Engineer: The target is the VanZ like protein from Flavobacterium: MKINVLIFLWSVSLVSQTDIKQDKLAHFGAGALVSSLSYAVIYKHTKNAPKSLLYSTACAFLVGTAKEVYDIKHGKEGFGAEDLLVTTFGGFMTSSVITITIKDKGKRKQLEKIEQLKKKSSRP

The starting antibody Fv, numbered sequentially along each chain: VH: EVQLVESGGGLVKPGGSLRLSCAASGYTIDGYVMHWVRQAPGKGLEWIGYIFPAFDLKHYNEKFKTRFTISVDKAKNSAYLQMNSLRAEDTAVYYCTRSSVFPPYLDYWGQGTLVTVSS VL: DIQMTQSPSSLSASVGDRVTITCRASEDIGFLLAWYQQKPGKVPKLLIYDDDTLYTGVPSRFSGTGSGTDYTLTISSLQPEDVATYFCQQLFILPLTFGQGTKLEIK

Here is the predicted structure of the unmutated complex.
């Protein structure tokens, strides 16, 4: 499951190396930050990874929308749908990585525990 | 080669102010998160806060929120920690340190700058 | 805030010993934990992140494991250069918090 983390890190690194895409890096990073922060809060209270993924992605979308409304009021000529999509995608990718990490590592730890219990129960 | 160099530490009286600088080289600070962490002499590590320069997103430990301010100058590739209303318990080595946006593990550290708050 | 409690606070061991340091979080941190090494007079250095991922350039004698609230750093065969204070840090929720440190010495 580290492949998704590598793809995420590679994508962020690639975007940061192009001057034309500095704005997109900022939106992606902002979405990732908002989602990771909200994920932690939601997961702390719900212990439900699917809800945490859904609601943290929604938080990134709401922040991205608010940013675009602010930009329009301060002189931007149109709603930046691409910027909103990049912010929301950054949030979704980050929350997906967190969800996969918790689920995958949790399953491995449970399997290790079951193997230990099987060893105990097989003793004469 | 990624390097972080802190400066601006020194001796200051209680109630005083001090501005720390963190000069980054070997990378552009816009794509990473810059943290401030302190360590009192002989003590453990304490997280102060961070900034994501590309979006000017800041978060502070509540303990410092009213007295400390983090900022950046992207043109100088540098971050700053403004410390006001300093107290004796603020005596520590102050580090700037870097992480990716997620997860926030601290992969590069400066050498630290000592701040001493004493009468 | 999530409190991180390390044990032991200090320990002494012989070269070649297996050393184990534990870190307990006050809440589930979802494997989002890092370990740092601080040698005397030096700055902290990242050893392990995300519970069990070894940072680049870190010797393979270091390993991490854990789940939920309980995490462990292991040095499989202690070397003289491993004299340091070791800190855990949770990466899950702000404020980021560190354990109080474990000072490791050679007998």
């Amino acid at each position: 499951m580290k492949i998704n983390v590598l793809i995420f890190l590679w994508s962020v690194s690639l975007v940061s190396q192009t001057d034309i895409k500095q704005d997109k890096l900022a939106h992606f990073g902002a979405g990732a930050l908002v989602s990771s922060l909200s994920y932690a809060v939601i997961y702390k209270h719900t212990k439900n990874a699917p809800k945490s993924l859904l609601y943290s992605t929604a938080c990134a979308f709401l922040v991205g929308t608010a940013k675009e409304v602010y930009d329009i009021k301060h002189g931007k000529e149109g709603f930046g749908a691409e910027d909103l999509l990049v912010t929301t995608f950054g949030g979704f990718m980050t929350s997906s990585v967190i969800t996969i990490t918790i689920k995958d590592k949790g399953k491995r730890k449970q399997l290790e525990k079951i193997e230990q219990l099987k060893k105990k129960s097989s003793r004469p | 080669e990624v390097q972080l160099v802190e400066s601006g530490g020194g001796l200051v009286k209680p109630g005083g102010s001090l501005r720390l600088s963190c000069a980054a080289s070997g990378y552009t600070i816009d794509g990473y998160v810059m943290h401030w962490v302190r360590q009192a002499p002989g003590k453990g590590l304490e997280w102060i806060g961070y900034i994501f320069p590309a979006f000017d997103l800041k978060h502070y430990n509540e303990k410092f929120k009213t007295r400390f301010t983090i900022s950046v100058d992207k043109a100088k590739n540098s971050a700053y920690l403004q410390m006001n209303s300093l107290r004796a318990e603020d005596t520590a080595v102050y580090y700037c340190t870097r992480s990716s946006v997620f997860p926030p593990y601290l992969d590069y550290w400066g050498q630290g700058t000592l701040v001493t708050v004493s009468s | 805030d999530i409190q991180m409690t390390q044990s032991p606070s200090s320990l002494s061991a012989s070269v070649g010993d297996r050393v184990t340091i534990t870190c307990r979080a006050s809440e589930d941190i979802g494997f989002l934990l890092a370990w740092y090494q601080q040698k005397p007079g030096k700055v902290p250095k990242l050893l392990i992140y995300d519970d069990d991922t070894l940072y680049t350039g870190v010797p393979s004698r270091f390993s991490g494991t854990g789940s939920g609230t309980d995490y462990t750093l292991t040095i499989s065969s202690l070397q003289p250069e491993d004299v340091a204070t070791y800190f855990c840090q949770q990466l899950f929720i702000l404020p980021l918090t560190f354990g109080q440190g474990t000072k490791l010495e050679i007998k």

Analyst: Every structure and binding effect here is computed rather than measured.

Engineer: What's the verdict on light Glu27Asp?

Analyst: Favorable: stronger predicted binding, so it becomes the baseline. In CDR-L1, glutamate packs against target Lys44 and forms a salt bridge with it. Aspartate pairs with target Lys47 instead, suggesting that the shorter acid suits that loop lysine.

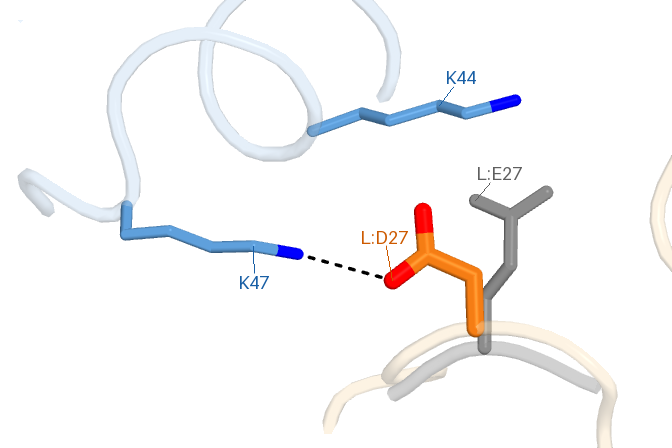
Light Glu27Asp near target Lys44 and Lys47, with the old side chain gray, the new one orange and target residues blue. Here and below, any dashes link polar atoms that lie close in one sampled model; the description keeps to bonds found in a majority of the models.

Engineer: Tell me plainly whether heavy Phe52Tyr helps or harms.

Analyst: It helps predicted binding and is kept. This CDR-H2 ring still lies against target Gly29, Ala30 and Leu33, and gains a hydrogen bond to the backbone of target Ala26. Small helix residues probably let the ring and its hydroxyl come close.

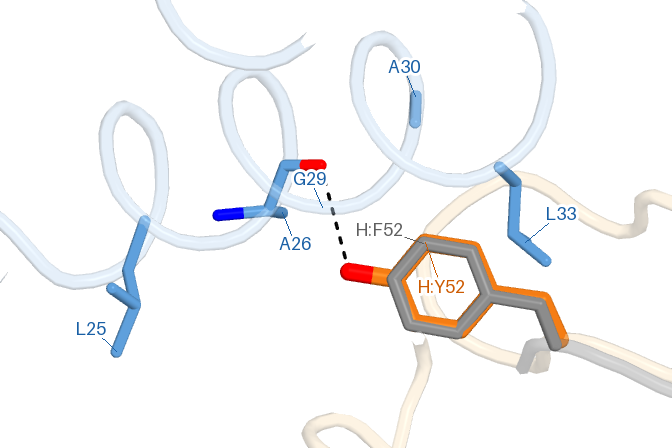
Heavy Phe52Tyr with target Ala26, Gly29, Ala30 and Leu33.

Engineer: Is the interaction likely to be reinforced by heavy Leu57Ile + heavy Phe102Leu + light Phe31Asp?

Analyst: No, likely severely undermined, so the baseline stays. No reliable bound arrangement emerges. In the baseline, heavy Leu57 touches target Leu33, heavy Phe102 touches target Ser36, Thr94 and Ile98, and light Phe31 touches target Ile102, Lys105, Gly106 and Lys109. Disrupted packing is plausible, but this round cannot separate the three.

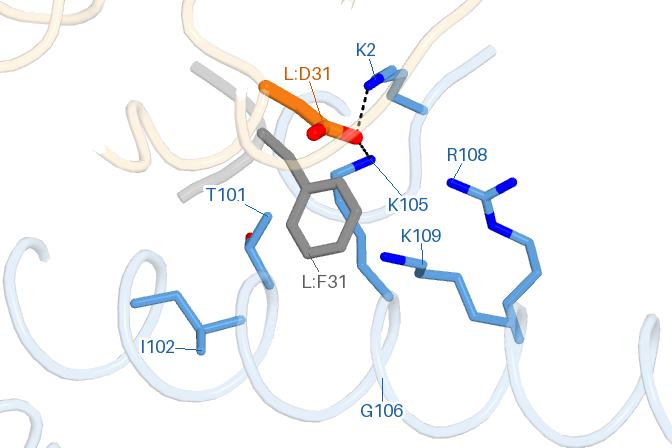
Light Phe31Asp with target Ile102, Lys105, Gly106 and Lys109.

Engineer: Heavy Phe55Tyr + heavy Phe102Pro + light Asp27Glu would impair recognition. True?

Analyst: True, predicted recognition suffers, and the set is dropped. Heavy Tyr55 gains hydrogen bonds to target His27 and Thr87. However, heavy Pro102 gives up target Ser36 and Ile98, touching only Ala32 and Thr94, while light Glu27 returns to target Lys44. Light Phe31 and Phe92 also lose some packing. Together, the losses may outweigh the new bonds.

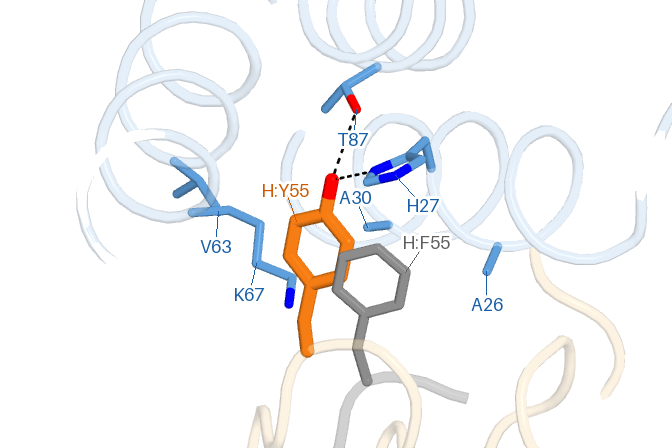
Heavy Phe55Tyr with target His27, Ala30, Val63, Lys67 and Thr87.

Engineer: My colleague thinks light Asp27Glu alone binds more poorly than the baseline. Does it?

Analyst: Yes, the prediction agrees, so aspartate stays. The salt bridge moves from target Lys47 back to Lys44. Elsewhere, heavy Tyr52 loses its bond to target Ala26 and its packing on Ala30, and light Asp52 loses a salt bridge to target Lys2. Side-chain length may influence how the whole antibody sits.

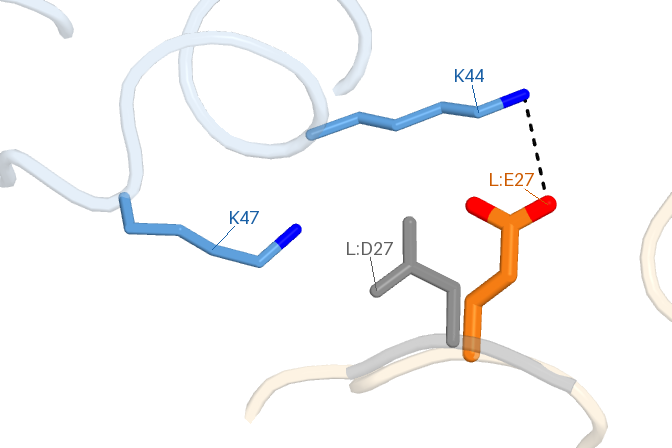
Light Asp27Glu with target Lys44 and Lys47.

Engineer: Tell me what heavy Phe55Ile does to affinity.

Analyst: It lowers predicted affinity and is discarded. Phenylalanine covers target Ala26, His27, Ala30 and Lys67, whereas isoleucine reaches only Ile20 and Ala30. Light Asp28 gains a hydrogen bond to target Tyr43, but heavy Tyr52 and light Asp52 lose the same contacts as in the previous round. A broad ring seems to fit here better than a branched chain.

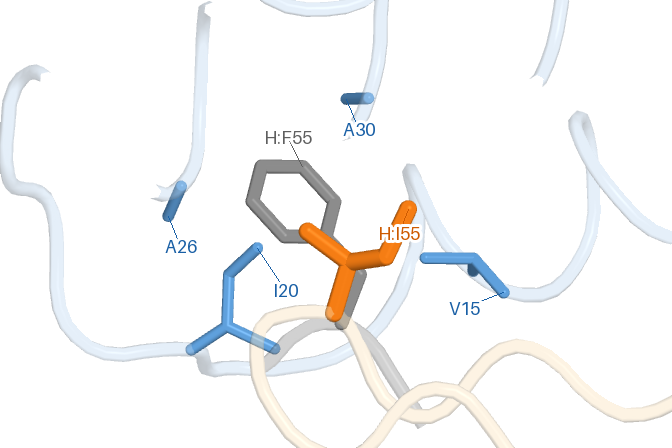
Heavy Phe55Ile with target Ile20, Ala26 and Ala30, the old binder laid onto the new pose.

Engineer: What's the verdict on heavy Tyr52His + light Leu94Ile?

Analyst: Unfavorable: much weaker predicted binding, and neither is kept. The complex is too uncertain for reading new contacts. Histidine may not match heavy Tyr52's reach to the target backbone, and isoleucine's earlier branching could disturb light Leu94's fit against target Leu37. Either or both could be responsible.

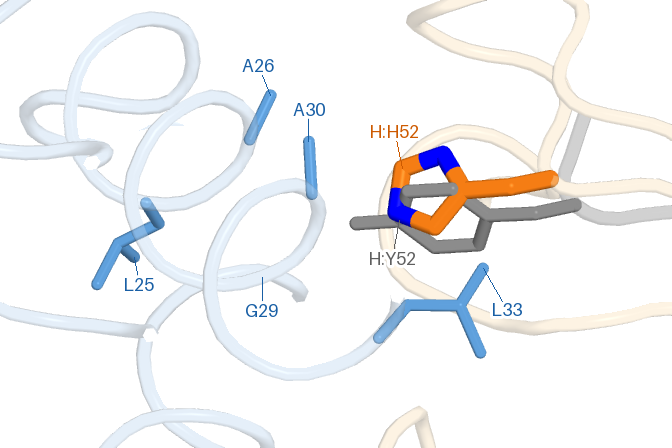
Heavy Tyr52His with target Ala26, Gly29, Ala30 and Leu33.

Engineer: Does heavy Phe102Leu by itself help or harm?

Analyst: It harms predicted binding greatly, so phenylalanine stays. This one CDR-H3 substitution leaves no dependable placement on the target. The ring spans target Ser36, Thr94 and Ile98, probably bridging helices, and hydrophobicity alone seems insufficient. That could account for the third round, though the contacts don't explain why the proline variant still docks.

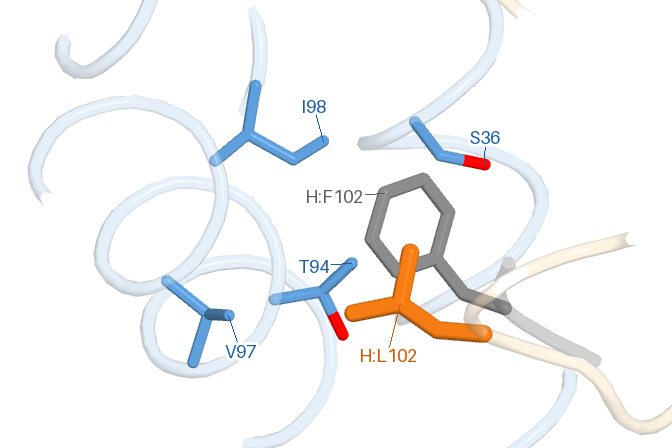
Heavy Phe102Leu with target Ser36, Thr94, Val97 and Ile98.

Engineer: Is the interaction likely to be reinforced by heavy Asp30Phe + heavy Tyr52Pro + light Phe92Asn?

Analyst: No, likely badly undermined, with no trustworthy complex, and the baseline holds. Heavy Asp30 only grazes target Gln22. The other substitutions remove two well-packed rings: heavy Tyr52 with its hydrogen bond, and light Phe92, which rests on target Tyr39, Ala40 and Tyr43. Those are plausible causes, though neither is isolated.

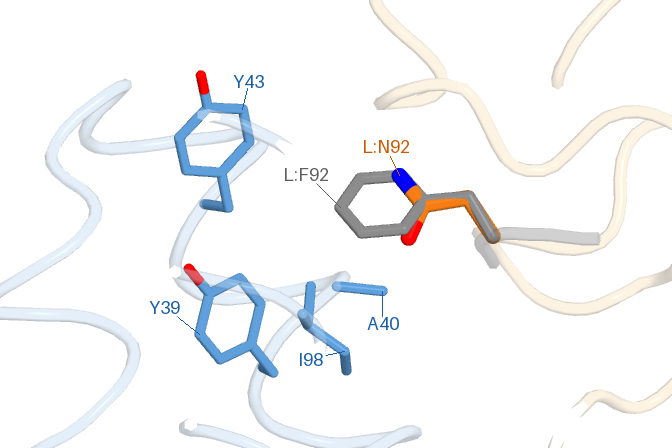
Light Phe92Asn with target Tyr39, Ala40, Tyr43 and Ile98, the variant laid onto the earlier design's pose.

Engineer: Light Thr53Ile would impair recognition. True?

Analyst: Not true; predicted recognition stays about level, and the baseline is unchanged. In CDR-L2, threonine merely brushes target Lys2, and isoleucine makes no lasting contact. Light Ser67 gains packing on target Lys109, while light Asp52 loses its salt bridge to target Lys2. This position appears peripheral.

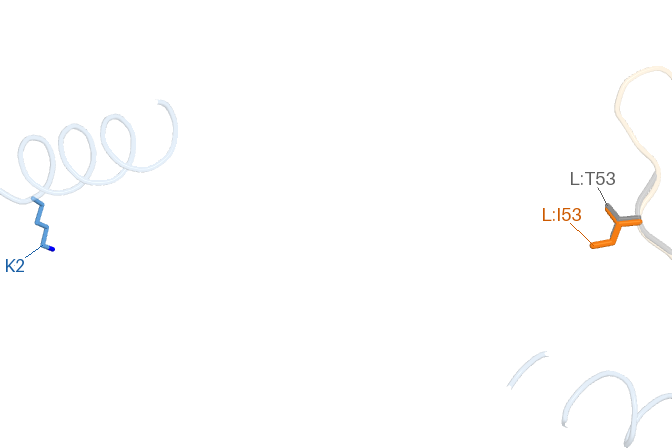
Light Thr53Ile with target Lys2.

Engineer: My colleague expects poorer binding from heavy Tyr52Asn + light Asp52Thr + light Ile93Arg. Your opinion?

Analyst: Yes, far poorer in the prediction, so all three are dropped. No convincing pose remains. The set removes heavy Tyr52's ring and the charge pairing light Asp52 with target Lys2 and Lys105. It also puts a long, charged side chain where light Ile93 meets nonpolar target Ala40 and Val41. Any of these could contribute.

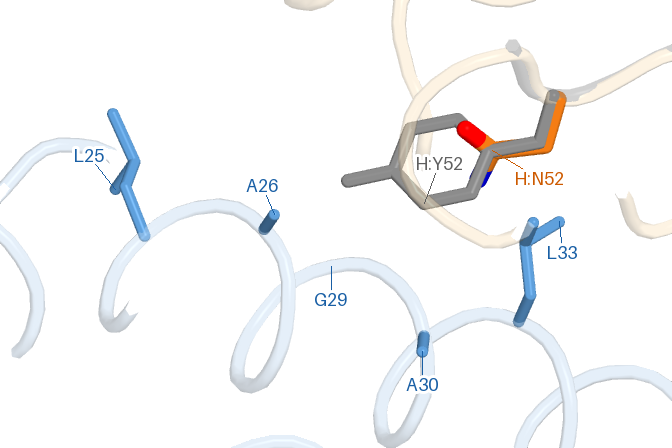
Heavy Tyr52Asn with target Ala26, Gly29, Ala30 and Leu33, the variant laid onto the earlier design's pose.

Engineer: What does heavy Ala54Tyr + heavy Phe55Tyr + heavy Val101Pro do to affinity?

Analyst: It raises predicted affinity, giving a new baseline. Heavy Ala54 touches just target Ala26; tyrosine adds Asp23, His27 and a backbone hydrogen bond with Lys67. Heavy Tyr55 bonds to target His27 and Thr87 and trades Ala26 packing for Val63. Heavy Pro101 keeps target Gly29 and Leu33 but releases Ala32.

The light chain loses some packing and Asp51's salt bridge to target Lys109. Broader CDR-H2 contact plausibly outweighs that, but the credit belongs to the set.

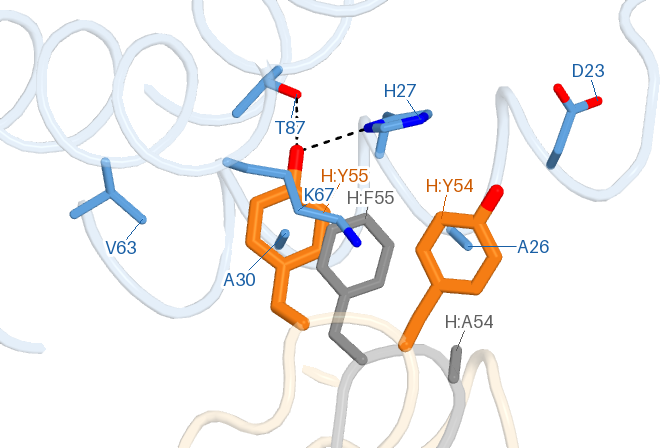
Heavy Phe55Tyr and Ala54Tyr with target Asp23, Ala26, His27, Val63, Lys67 and Thr87.

Engineer: What's the verdict on heavy His59Phe + light Gly30Tyr?

Analyst: Favorable: stronger predicted binding, and both join the baseline. Heavy Phe59 keeps histidine's contact with target Leu37 using a more hydrophobic ring. Light Gly30 hardly reaches target Thr101 and Ile102, whereas tyrosine settles against Tyr43 and Ile102. Either could offset the losses: heavy Val33's packing on target Leu33 and light Asp27's salt bridge to target Lys47.

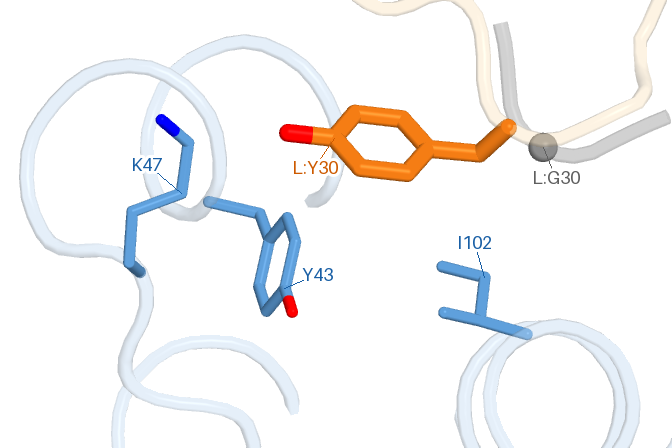
Light Gly30Tyr with target Tyr43, Lys47 and Ile102.

Engineer: Does heavy Tyr52Ser + heavy Phe102Leu + light Asp51Tyr help or harm?

Analyst: It harms predicted binding greatly and is discarded. The antibody has no credible placement. Serine lacks the ring of heavy Tyr52, which now bonds to the backbone of target Ala26 and Ala30, and heavy Phe102Leu is already damaging alone on an earlier baseline. Light Asp51 scarcely touches target Lys105, and its replacement's effect is unknown.

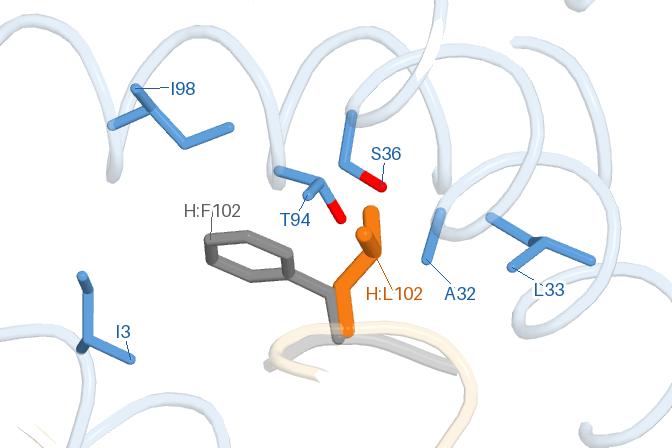
Heavy Phe102Leu with target Ser36, Thr94 and Ile98, the variant laid onto the earlier design's pose.

Engineer: Which design comes out best overall?

Analyst: The one carrying heavy Phe52Tyr + Ala54Tyr + Phe55Tyr + His59Phe + Val101Pro and light Glu27Asp + Gly30Tyr. It is predicted to bind far better than the start, with a confidently modelled interface: VH: EVQLVESGGGLVKPGGSLRLSCAASGYTIDGYVMHWVRQAPGKGLEWIGYIYPYYDLKFYNEKFKTRFTISVDKAKNSAYLQMNSLRAEDTAVYYCTRSSPFPPYLDYWGQGTLVTVSS VL: DIQMTQSPSSLSASVGDRVTITCRASDDIYFLLAWYQQKPGKVPKLLIYDDDTLYTGVPSRFSGTGSGTDYTLTISSLQPEDVATYFCQQLFILPLTFGQGTKLEIK

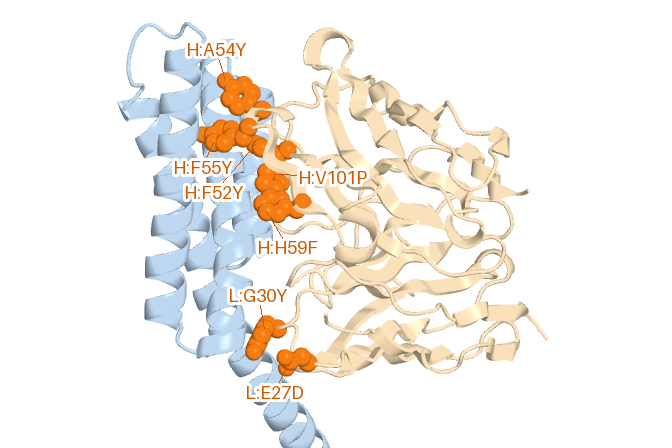
The final complex, target pale blue and binder pale orange, with side chains that differ from the start as orange spheres.

Engineer: What does this target want from a binder?

Analyst: The predictions favor aromatic rings laid against its helices. Heavy 52 suits tyrosine, which packs around target Gly29 and bonds to the backbone. Heavy 102 suits phenylalanine, spanning target Ser36, Thr94 and Ile98. Tyrosines at heavy 54 and 55 are favored together with heavy Pro101, and heavy Phe59 together with light Tyr30.

The best design also keeps hydrophobic light Phe92, Ile93 and Leu94 against target Leu37, Ala40 and Val41, with light Phe31 and acidic Asp52 at target Lys105. Light 27 favors aspartate over glutamate, although its salt bridge does not persist.

The predictions argue against leucine at heavy 102 and isoleucine at heavy 55. They also caution against a smaller residue at heavy 52: every such variant fares far worse, though always alongside other substitutions.